# Nanobody mutations against a Sporosarcina helix-turn-helix protein

The target was a helix-turn-helix domain containing protein from Sporosarcina.

Target sequence: MIHAKEQKRVLLDDVDIDWVFTVQETDVFRAMWVANMSLDSIAEELGRKPLEIGLLIIEQAVLGEIKERQQGLFGQ

Starting nanobody, numbered sequentially along the chain: QVQLQESGGGLVQAGGSLRLSCAASGNISGIRFTGWYRQAPGKEREFVAGISRSGTFYADSVKGRFTISRDNAKNTVYLQMNSLKPEDTAVYYCAALDPRTREDYWGQGTQVTVSS

Co-folded model of the target and the binder:
């Protein structure tokens, strides 16, 4: 039976995301973040989609592993 | 299929210098980032320095004292460590990242001991 009471959506439900990062990838990401590289440059270096780096930035900021920088949380 | 071999570790007095080498062999064409990590007894492994096509990267604790460089003809990355302090004592590991395979490649480590 369909439970269709509310119009809700799941964020990124149909978006192709590789959610798994190695510890080394995350360490490299942090080094590039401190070096003030743009999101797109980090994505290129790690072979990741820009969206995947955006998600990593959010997660690392929530965990307190990175700090805000002059270009903001999503740098560009 | 990537092998990393560190060398250059040893015992040195505070204020001294050492140069570590990391020679890479095997299927290395996809490696985009090579770096150095260190682990002191009872501590977690921490990033020290790295090099990619985009430039060089350093942990705050080593900036101004350590320099990473690369010799592409020899497939070797170097870590020049100057002004060494006792807190730099650790096993130093070379590591490489190939974004295509997402495999972590690590060397066996080389001991650096800085005496006061």
């Amino acid at each position: 039976m369909i439970h269709a009471k509310e119009q809700k959506r799941v964020l990124l439900d149909d978006v192709d995301i590789d959610w798994v990062f190695t510890v080394q990838e995350t360490d490299v990401f942090r080094a590039m973040w401190v070096a003030n590289m743009s999101l797109d440059s980090i994505a290129e270096e790690l072979g990741r989609k820009p969206l995947e780096i955006g998600l990593l930035i959010i997660e690392q900021a929530v965990l307190g592993e990175i700090k805000e920088r002059q270009q903001g949380l999503f740098g560009q | 299929q990537v092998q990393l071999q560190e060398s250059g570790g040893g015992l040195v007095q505070a204020g001294g210098s050492l140069r570590l080498s990391c020679a890479a062999s095997g299927n290395i064409s996809g490696i985009r980032f090579t770096g150095w990590y260190r682990q002191a007894p009872g501590k977690e492994r921490e990033f020290v320095a790295g090099i990619s096509r985009s430039g060089t990267f350093y942990a705050d604790s080593v900036k101004g004292r350590f320099t990473i460089s690369r010799d592409n003809a020899k497939n070797t990355v170097y870590l020049q460590m100057n002004s060494l302090k006792p807190e730099d004592t650790a096993v130093y590991y070379c590591a490489a990242l190939d974004p295509r395979t997402r495999e972590d490649y690590w060397g066996q480590g080389t001991q650096v001991t800085v005496s006061s």

All structures and binding effects here are model predictions, and experiments might show something different.

## CDR1, CDR2 and the target's helical surface

The first candidate was R53T+S54D+A95N. The binder's S54 had packed against target M37 and E45 and hydrogen-bonded to E45, while A95 grazed target Q24 and R53 had no stable contact. Carrying these mutations, the binder was predicted to attach far less firmly than the parent sequence, the best design so far. No reliable pose emerged. Losing a positive charge and adding a negative one near E45 may have hurt, though the effects could not be separated.

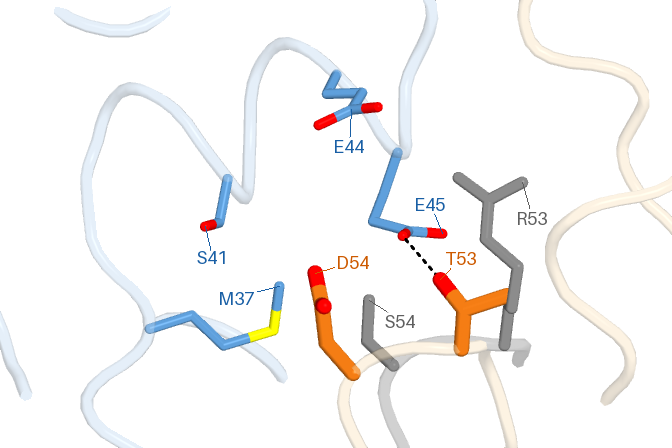
S54D and R53T near target M37, S41, E44 and E45, with old side chains in gray, new ones in orange and target residues in blue. Throughout, dashed lines are the polar contacts of just the one model drawn; the text counts only contacts that most of the models share.

Next came F33Y+F57V+R102F. F33 had rested on target V28 and M32, and F57 on A31, M32, A35 and M37. R102 formed salt bridges with target D18 and E25, hydrogen-bonded to the backbone of L46 and G47, and lay against the like-charged R48. The combination greatly weakened predicted affinity and left the pose uncertain. Shrinking a hydrophobic side chain and removing salt bridges were both plausible causes.

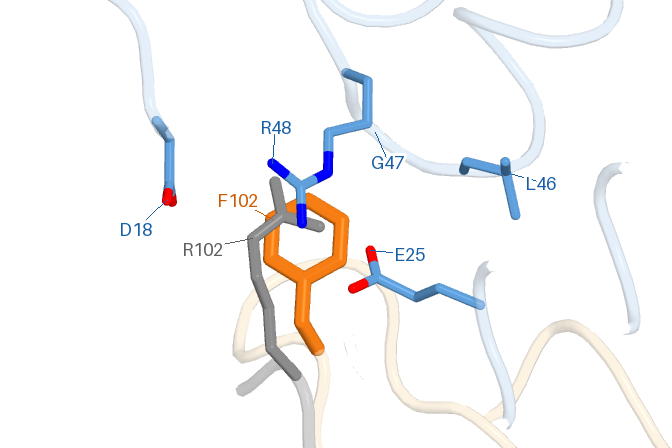
R102F, laid onto the earlier design's pose, with target D18, E25, L46, G47 and R48.

S54D was then tried alone, replacing the serine that touched target M37 and hydrogen-bonded to E45. Predicted affinity after S54D stood below that of the parent sequence. The binder could not be placed with confidence, but repulsion between aspartate and E45 was a likely reason. The loss was smaller than in the first candidate, suggesting that R53T, A95N or both had added to it there.

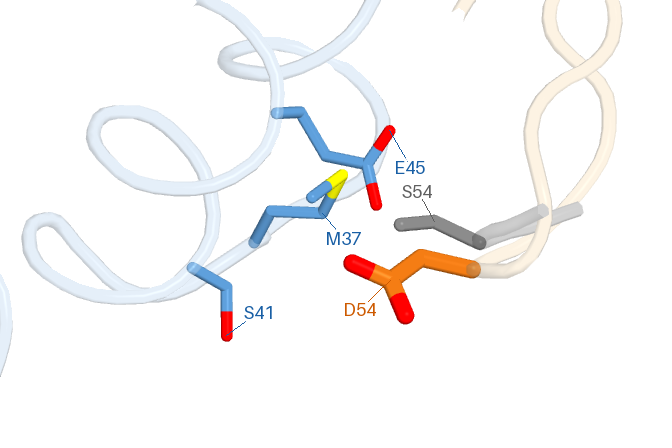
S54D beside target M37, S41 and E45.

F33W enlarged the CDR1 ring that lay on target V28 and M32. This variant was predicted to bind more tightly, and it became the parent sequence. Tryptophan touched the same residues, so the contacts alone did not explain the gain. Its broader ring may have covered the hydrophobic patch better in this background.

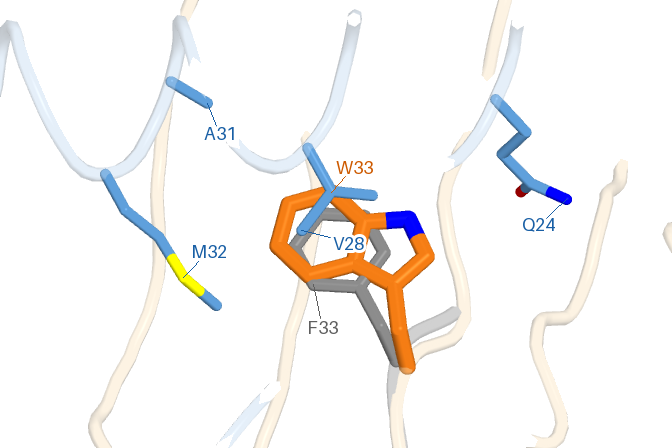
F33W with target Q24, V28, A31 and M32.

## CDR3 and CDR2 at the polar and hydrophobic patches

In S52G+L97V+D104L, the mutations replaced a serine hydrogen-bonded to target E45, a leucine packed against E25, and an aspartate that nestled against T22 and Q24 and hydrogen-bonded to both. With all three, the binder was expected to hold the target less firmly. There was no dependable pose to inspect. Neither glycine nor leucine has a side chain that can hydrogen-bond, which could account for the loss.

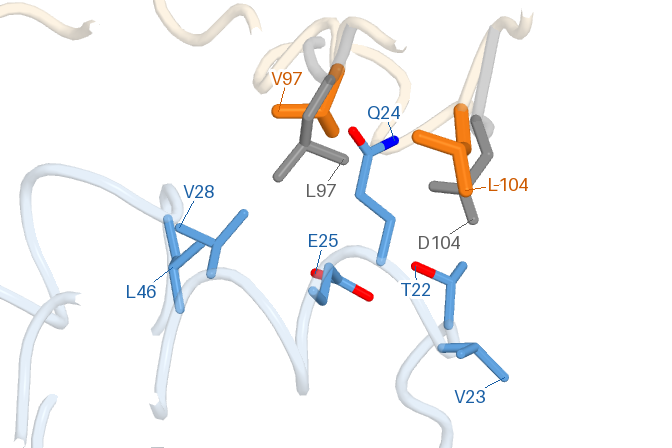
D104L and L97V, laid onto the earlier design's pose, with target T22, V23, Q24, E25, V28 and L46.

L97D changed only the CDR3 leucine that leaned on target E25. It sharply weakened predicted affinity, and the binding mode was unresolved. Aspartate probably gave up useful nonpolar packing while bringing a negative charge close to the glutamate.

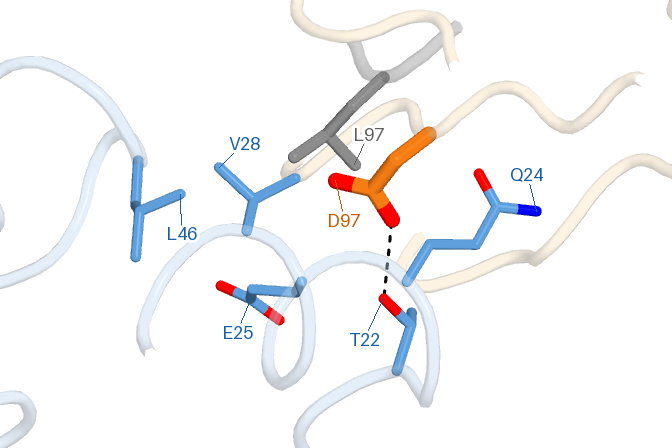
L97D among target T22, Q24, E25, V28 and L46.

F57S replaced the CDR2 ring that spanned target A31, M32, A35 and M37. Computed affinity after this mutation fell far below that of the parent sequence. No trustworthy pose was found. A small, polar serine presumably could not cover that stretch of alanines and methionines.

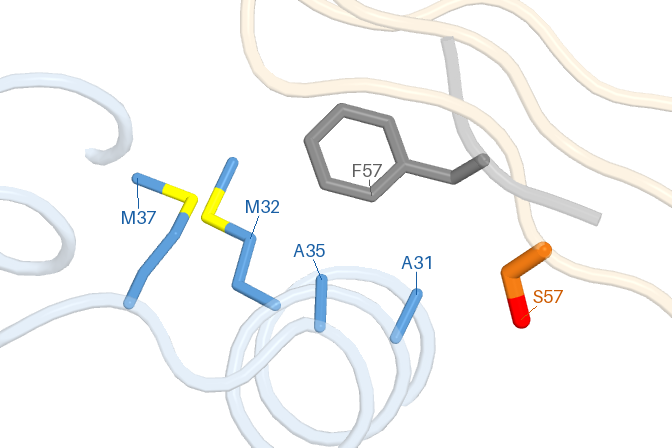
F57S facing target A31, M32, A35 and M37.

P99S altered the CDR3 proline that sat against target L46. The P99S variant was predicted to bind about as tightly as the parent sequence and was not carried forward. Serine kept the L46 contact and added a hydrogen bond to the backbone of target E45. That bond may simply have offset the loss of proline's rigidity or nonpolar surface.

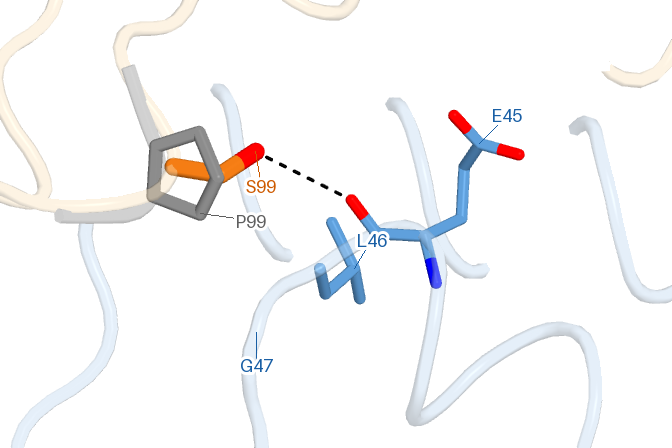
P99S next to target E45, L46 and G47.

The next candidate was S52D+D104T+Y105S. S52 had hydrogen-bonded to target E45, D104 had packed and hydrogen-bonded at T22 and Q24, and Y105 only brushed Q24. Carrying this set, the binder was modelled as attaching much less firmly, with no settled pose. Another aspartate facing E45 was one suspect and disruption around Q24 was another.

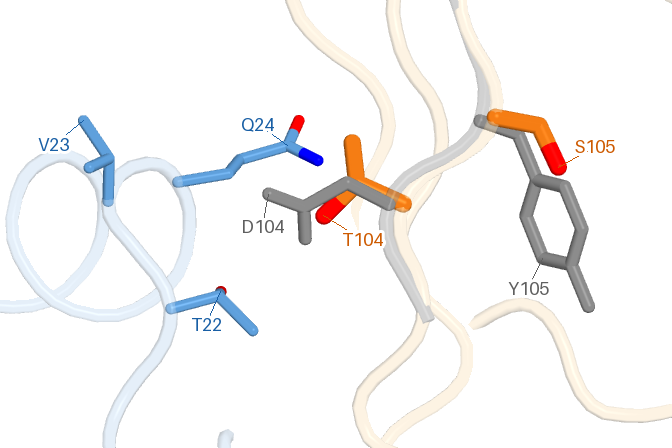
D104T and Y105S, laid onto the earlier design's pose, with target T22, V23 and Q24.

## Around target E45, L46 and Q24

P99T returned to the proline resting on target L46. It improved predicted affinity and joined F33W in the parent sequence. Threonine still packed on L46, and the binder's L97 now reached target Q24, although S54 lost its M37 contact and its hydrogen bond to E45. Since serine had made no clear difference here, threonine's extra methyl group may have fitted L46 better or helped shape the loop.

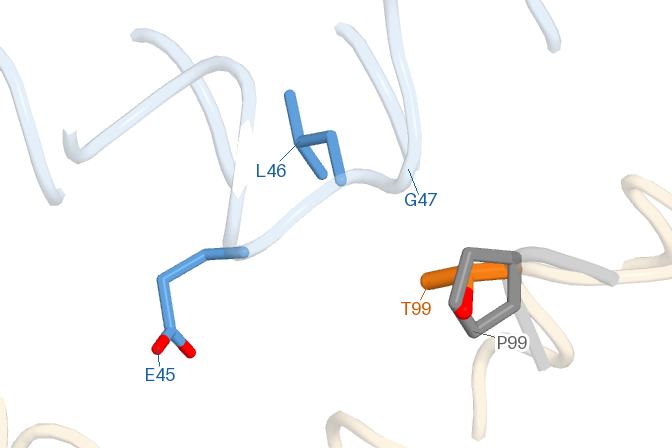
P99T next to target E45, L46 and G47.

S52L put leucine in place of the serine hydrogen-bonded to target E45. Predicted affinity stood below that of the parent sequence. Leucine merely packed against E45, and although the binder's S54 regained its hydrogen bond to that glutamate, W33 lost touch with target M32. The site seemed to suit a small hydrogen-bond donor, with extra bulk perhaps unsettling the nearby packing.

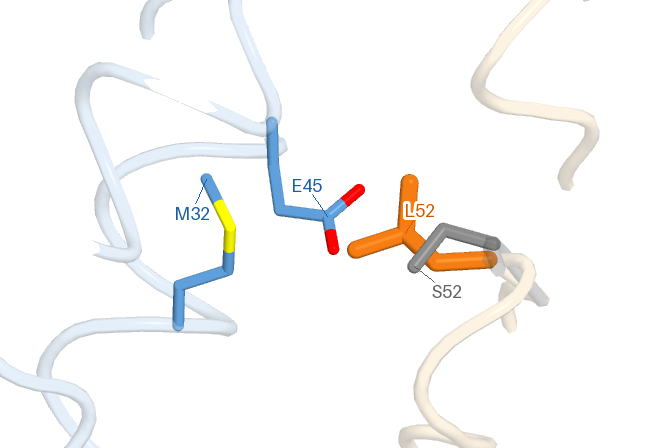
S52L with target M32 and E45.

D104S shortened the aspartate that packed against target T22 and Q24 and hydrogen-bonded to both, including the Q24 backbone. The resulting variant was predicted to bind less tightly. Serine kept only a hydrogen bond to Q24, and the binder's A96 and L97 lost their contacts with that residue, while S54 regained its bond to target E45. Aspartate probably anchored this part of CDR3, as its carboxylate can accept hydrogen bonds from several directions.

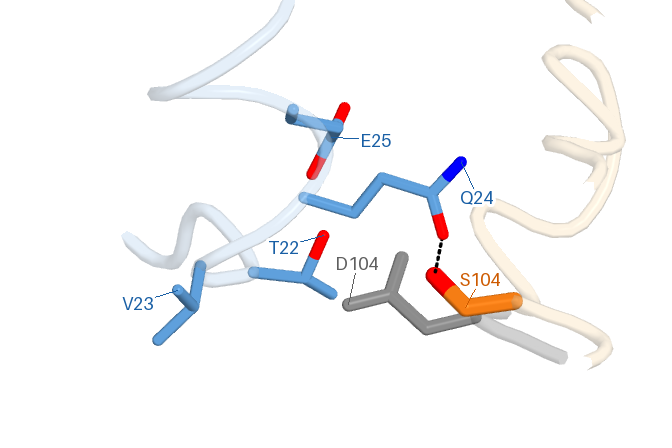
D104S beside target T22, V23, Q24 and E25.

L97Q swapped the leucine, by then packed on target Q24 and E25, for a polar residue of similar size. With L97Q, the binder was expected to attach far less firmly. Glutamine stayed against E25 and hydrogen-bonded to target T22, and the binder's W33 and Y37 picked up contacts with Q24. However, W33 left target M32 and D104 lost its bond to the Q24 backbone. Both polar replacements had now fared badly, so leucine's nonpolar character appeared to matter beyond the question of charge.

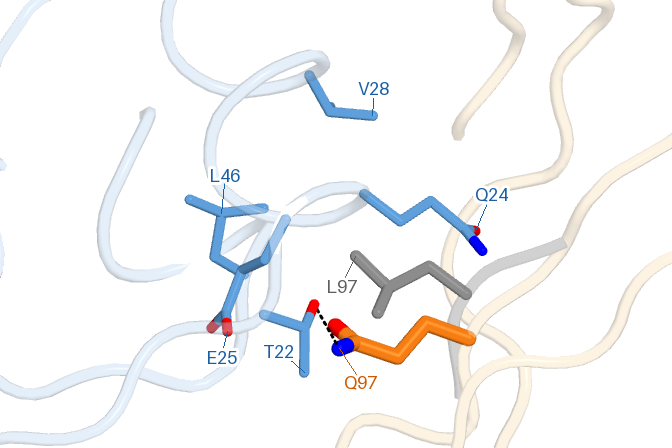
L97Q among target T22, Q24, E25, V28 and L46.

## The interface core and its rim

T34R+S54A+R100K touched all three CDRs. S54 had been packing against target E45, while T34 and R100 had no lasting contact with the target. The combination improved predicted affinity, and all three mutations entered the parent sequence.

A54 packed on both target M37 and E45, whereas R34 and K100 still made no stable contact. Elsewhere, new hydrogen bonds joined the binder's R32 to the target's E44 backbone, Y37 to target D27, and the L97 backbone to target Q24. The binder's R45 lost a salt bridge with D27. Alanine may have suited the methionine, and the added positive charge may have suited this acidic surface, but none of the mutations was tested alone.

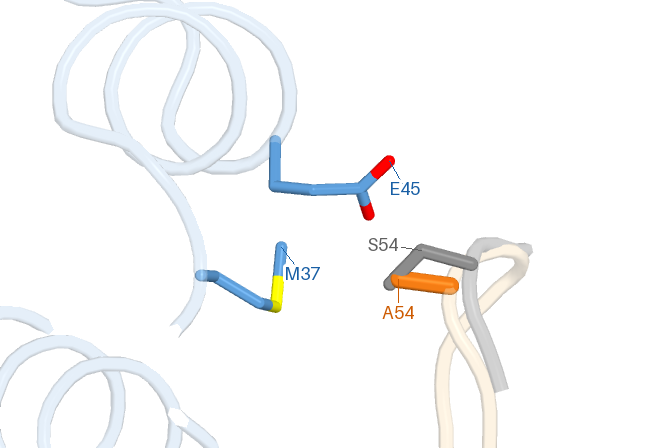
S54A with target M37 and E45.

W33F restored the original phenylalanine where tryptophan lay on target V28 and M32. Computed affinity after W33F stood about level with that of the parent sequence, which kept W33. Phenylalanine held those contacts and also reached target E45 and L46, while the binder's Y37 gained packing on target Q24. Tryptophan's earlier advantage thus seemed to depend on the surrounding sequence.

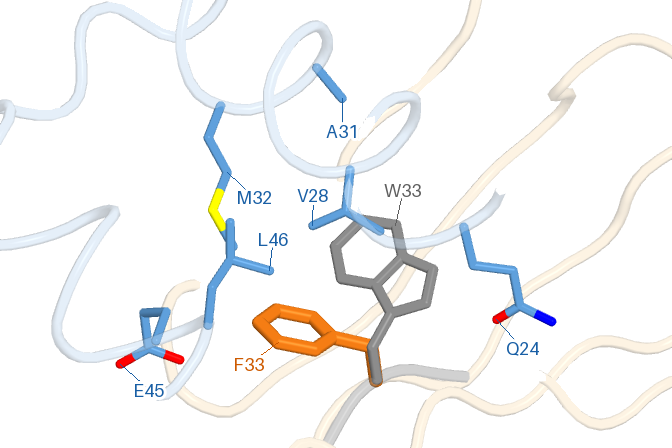
W33F with target Q24, V28, A31, M32, E45 and L46.

T101I changed a CDR3 threonine with no persistent target contact. This variant was predicted to bind about as tightly as the parent sequence and was not adopted. Isoleucine did not engage the target either, so its added hydrophobic surface probably had nothing to pack against.

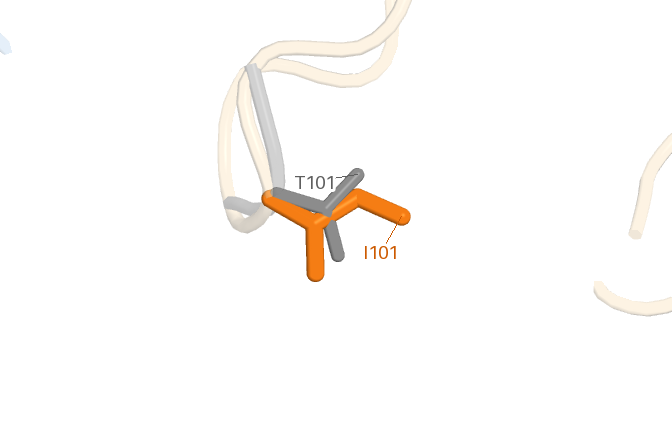
T101I, with no target residue close enough to be drawn.

In R53S+F57L+L97F, the outgoing R53 had skimmed target E45, and F57 had covered A31, M32, A35 and M37. L97 had packed on target Q24 and E25, with its backbone hydrogen-bonded to Q24. Carrying these mutations, the binder was predicted to attach much less firmly. S53 still skimmed E45, but L57 reached only A31, and F97 lay on T22 and E25, having lost Q24. The binder's R102 lost its salt bridge with target D18, while gaining a hydrogen bond to the L46 backbone, and Y37 came to pack on Q24. Reduced coverage at position 57 would fit the F57S result, though any of the mutations could have contributed.

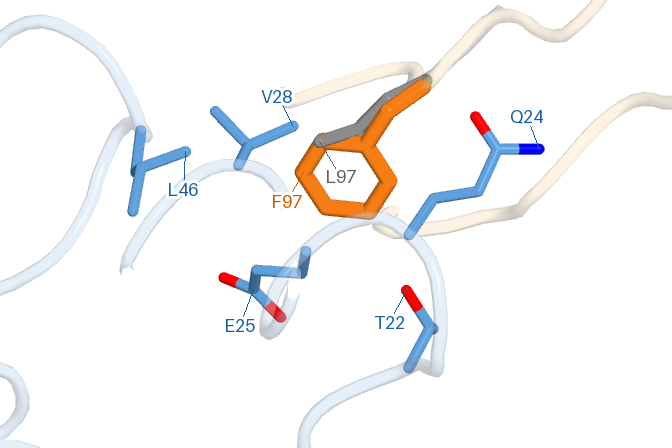
L97F among target T22, Q24, E25, V28 and L46.

## What this target wants from a binder

The best design carried F33W+T34R+S54A+P99T+R100K. It was predicted to bind far better than the starting nanobody, with moderate confidence in the modelled interface.

Its sequence: QVQLQESGGGLVQAGGSLRLSCAASGNISGIRWRGWYRQAPGKEREFVAGISRAGTFYADSVKGRFTISRDNAKNTVYLQMNSLKPEDTAVYYCAALDTKTREDYWGQGTQVTVSS

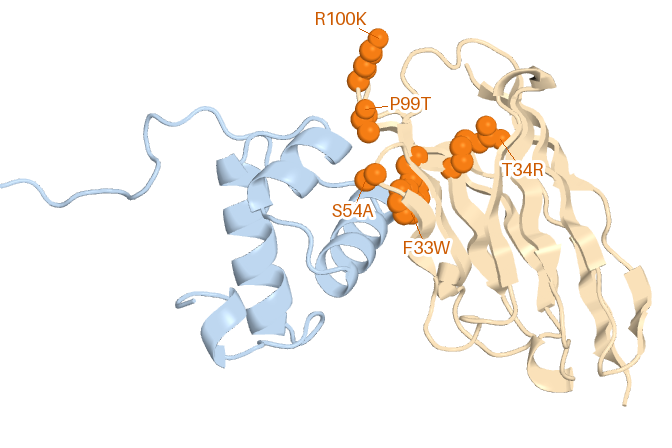
The whole final complex, with the target in pale blue, the binder in pale orange and side chains that differ from the start as orange spheres.

The predictions favored aromatic cover for the target's hydrophobic patch. That meant F57 across target A31, M32, A35 and M37, and an aromatic residue at binder position 33 on V28 and M32, where tryptophan and phenylalanine ended up comparable. Framework residues F47 and Y37 met target A31 and D27, but were never varied.

Around target T22, Q24 and E25, the predictions favored L97 for nonpolar packing and D104 for hydrogen bonding. Threonine was the preferred residue at binder position 99, against target L46. R102 supplied a salt bridge to target D18, although it was never mutated alone. Near target E45, small, uncharged side chains were favored: a hydrogen-bonding serine at binder position 52 and, as part of a combination, alanine at 54.

The changes to avoid, by these predictions, were acidic residues facing target E45 or E25, polar replacements for L97, smaller side chains at 57, a bulky one at 52, and loss of the carboxylate at 104. A new hydrogen bond was no guarantee of better predicted binding, especially when established packing was lost along the way.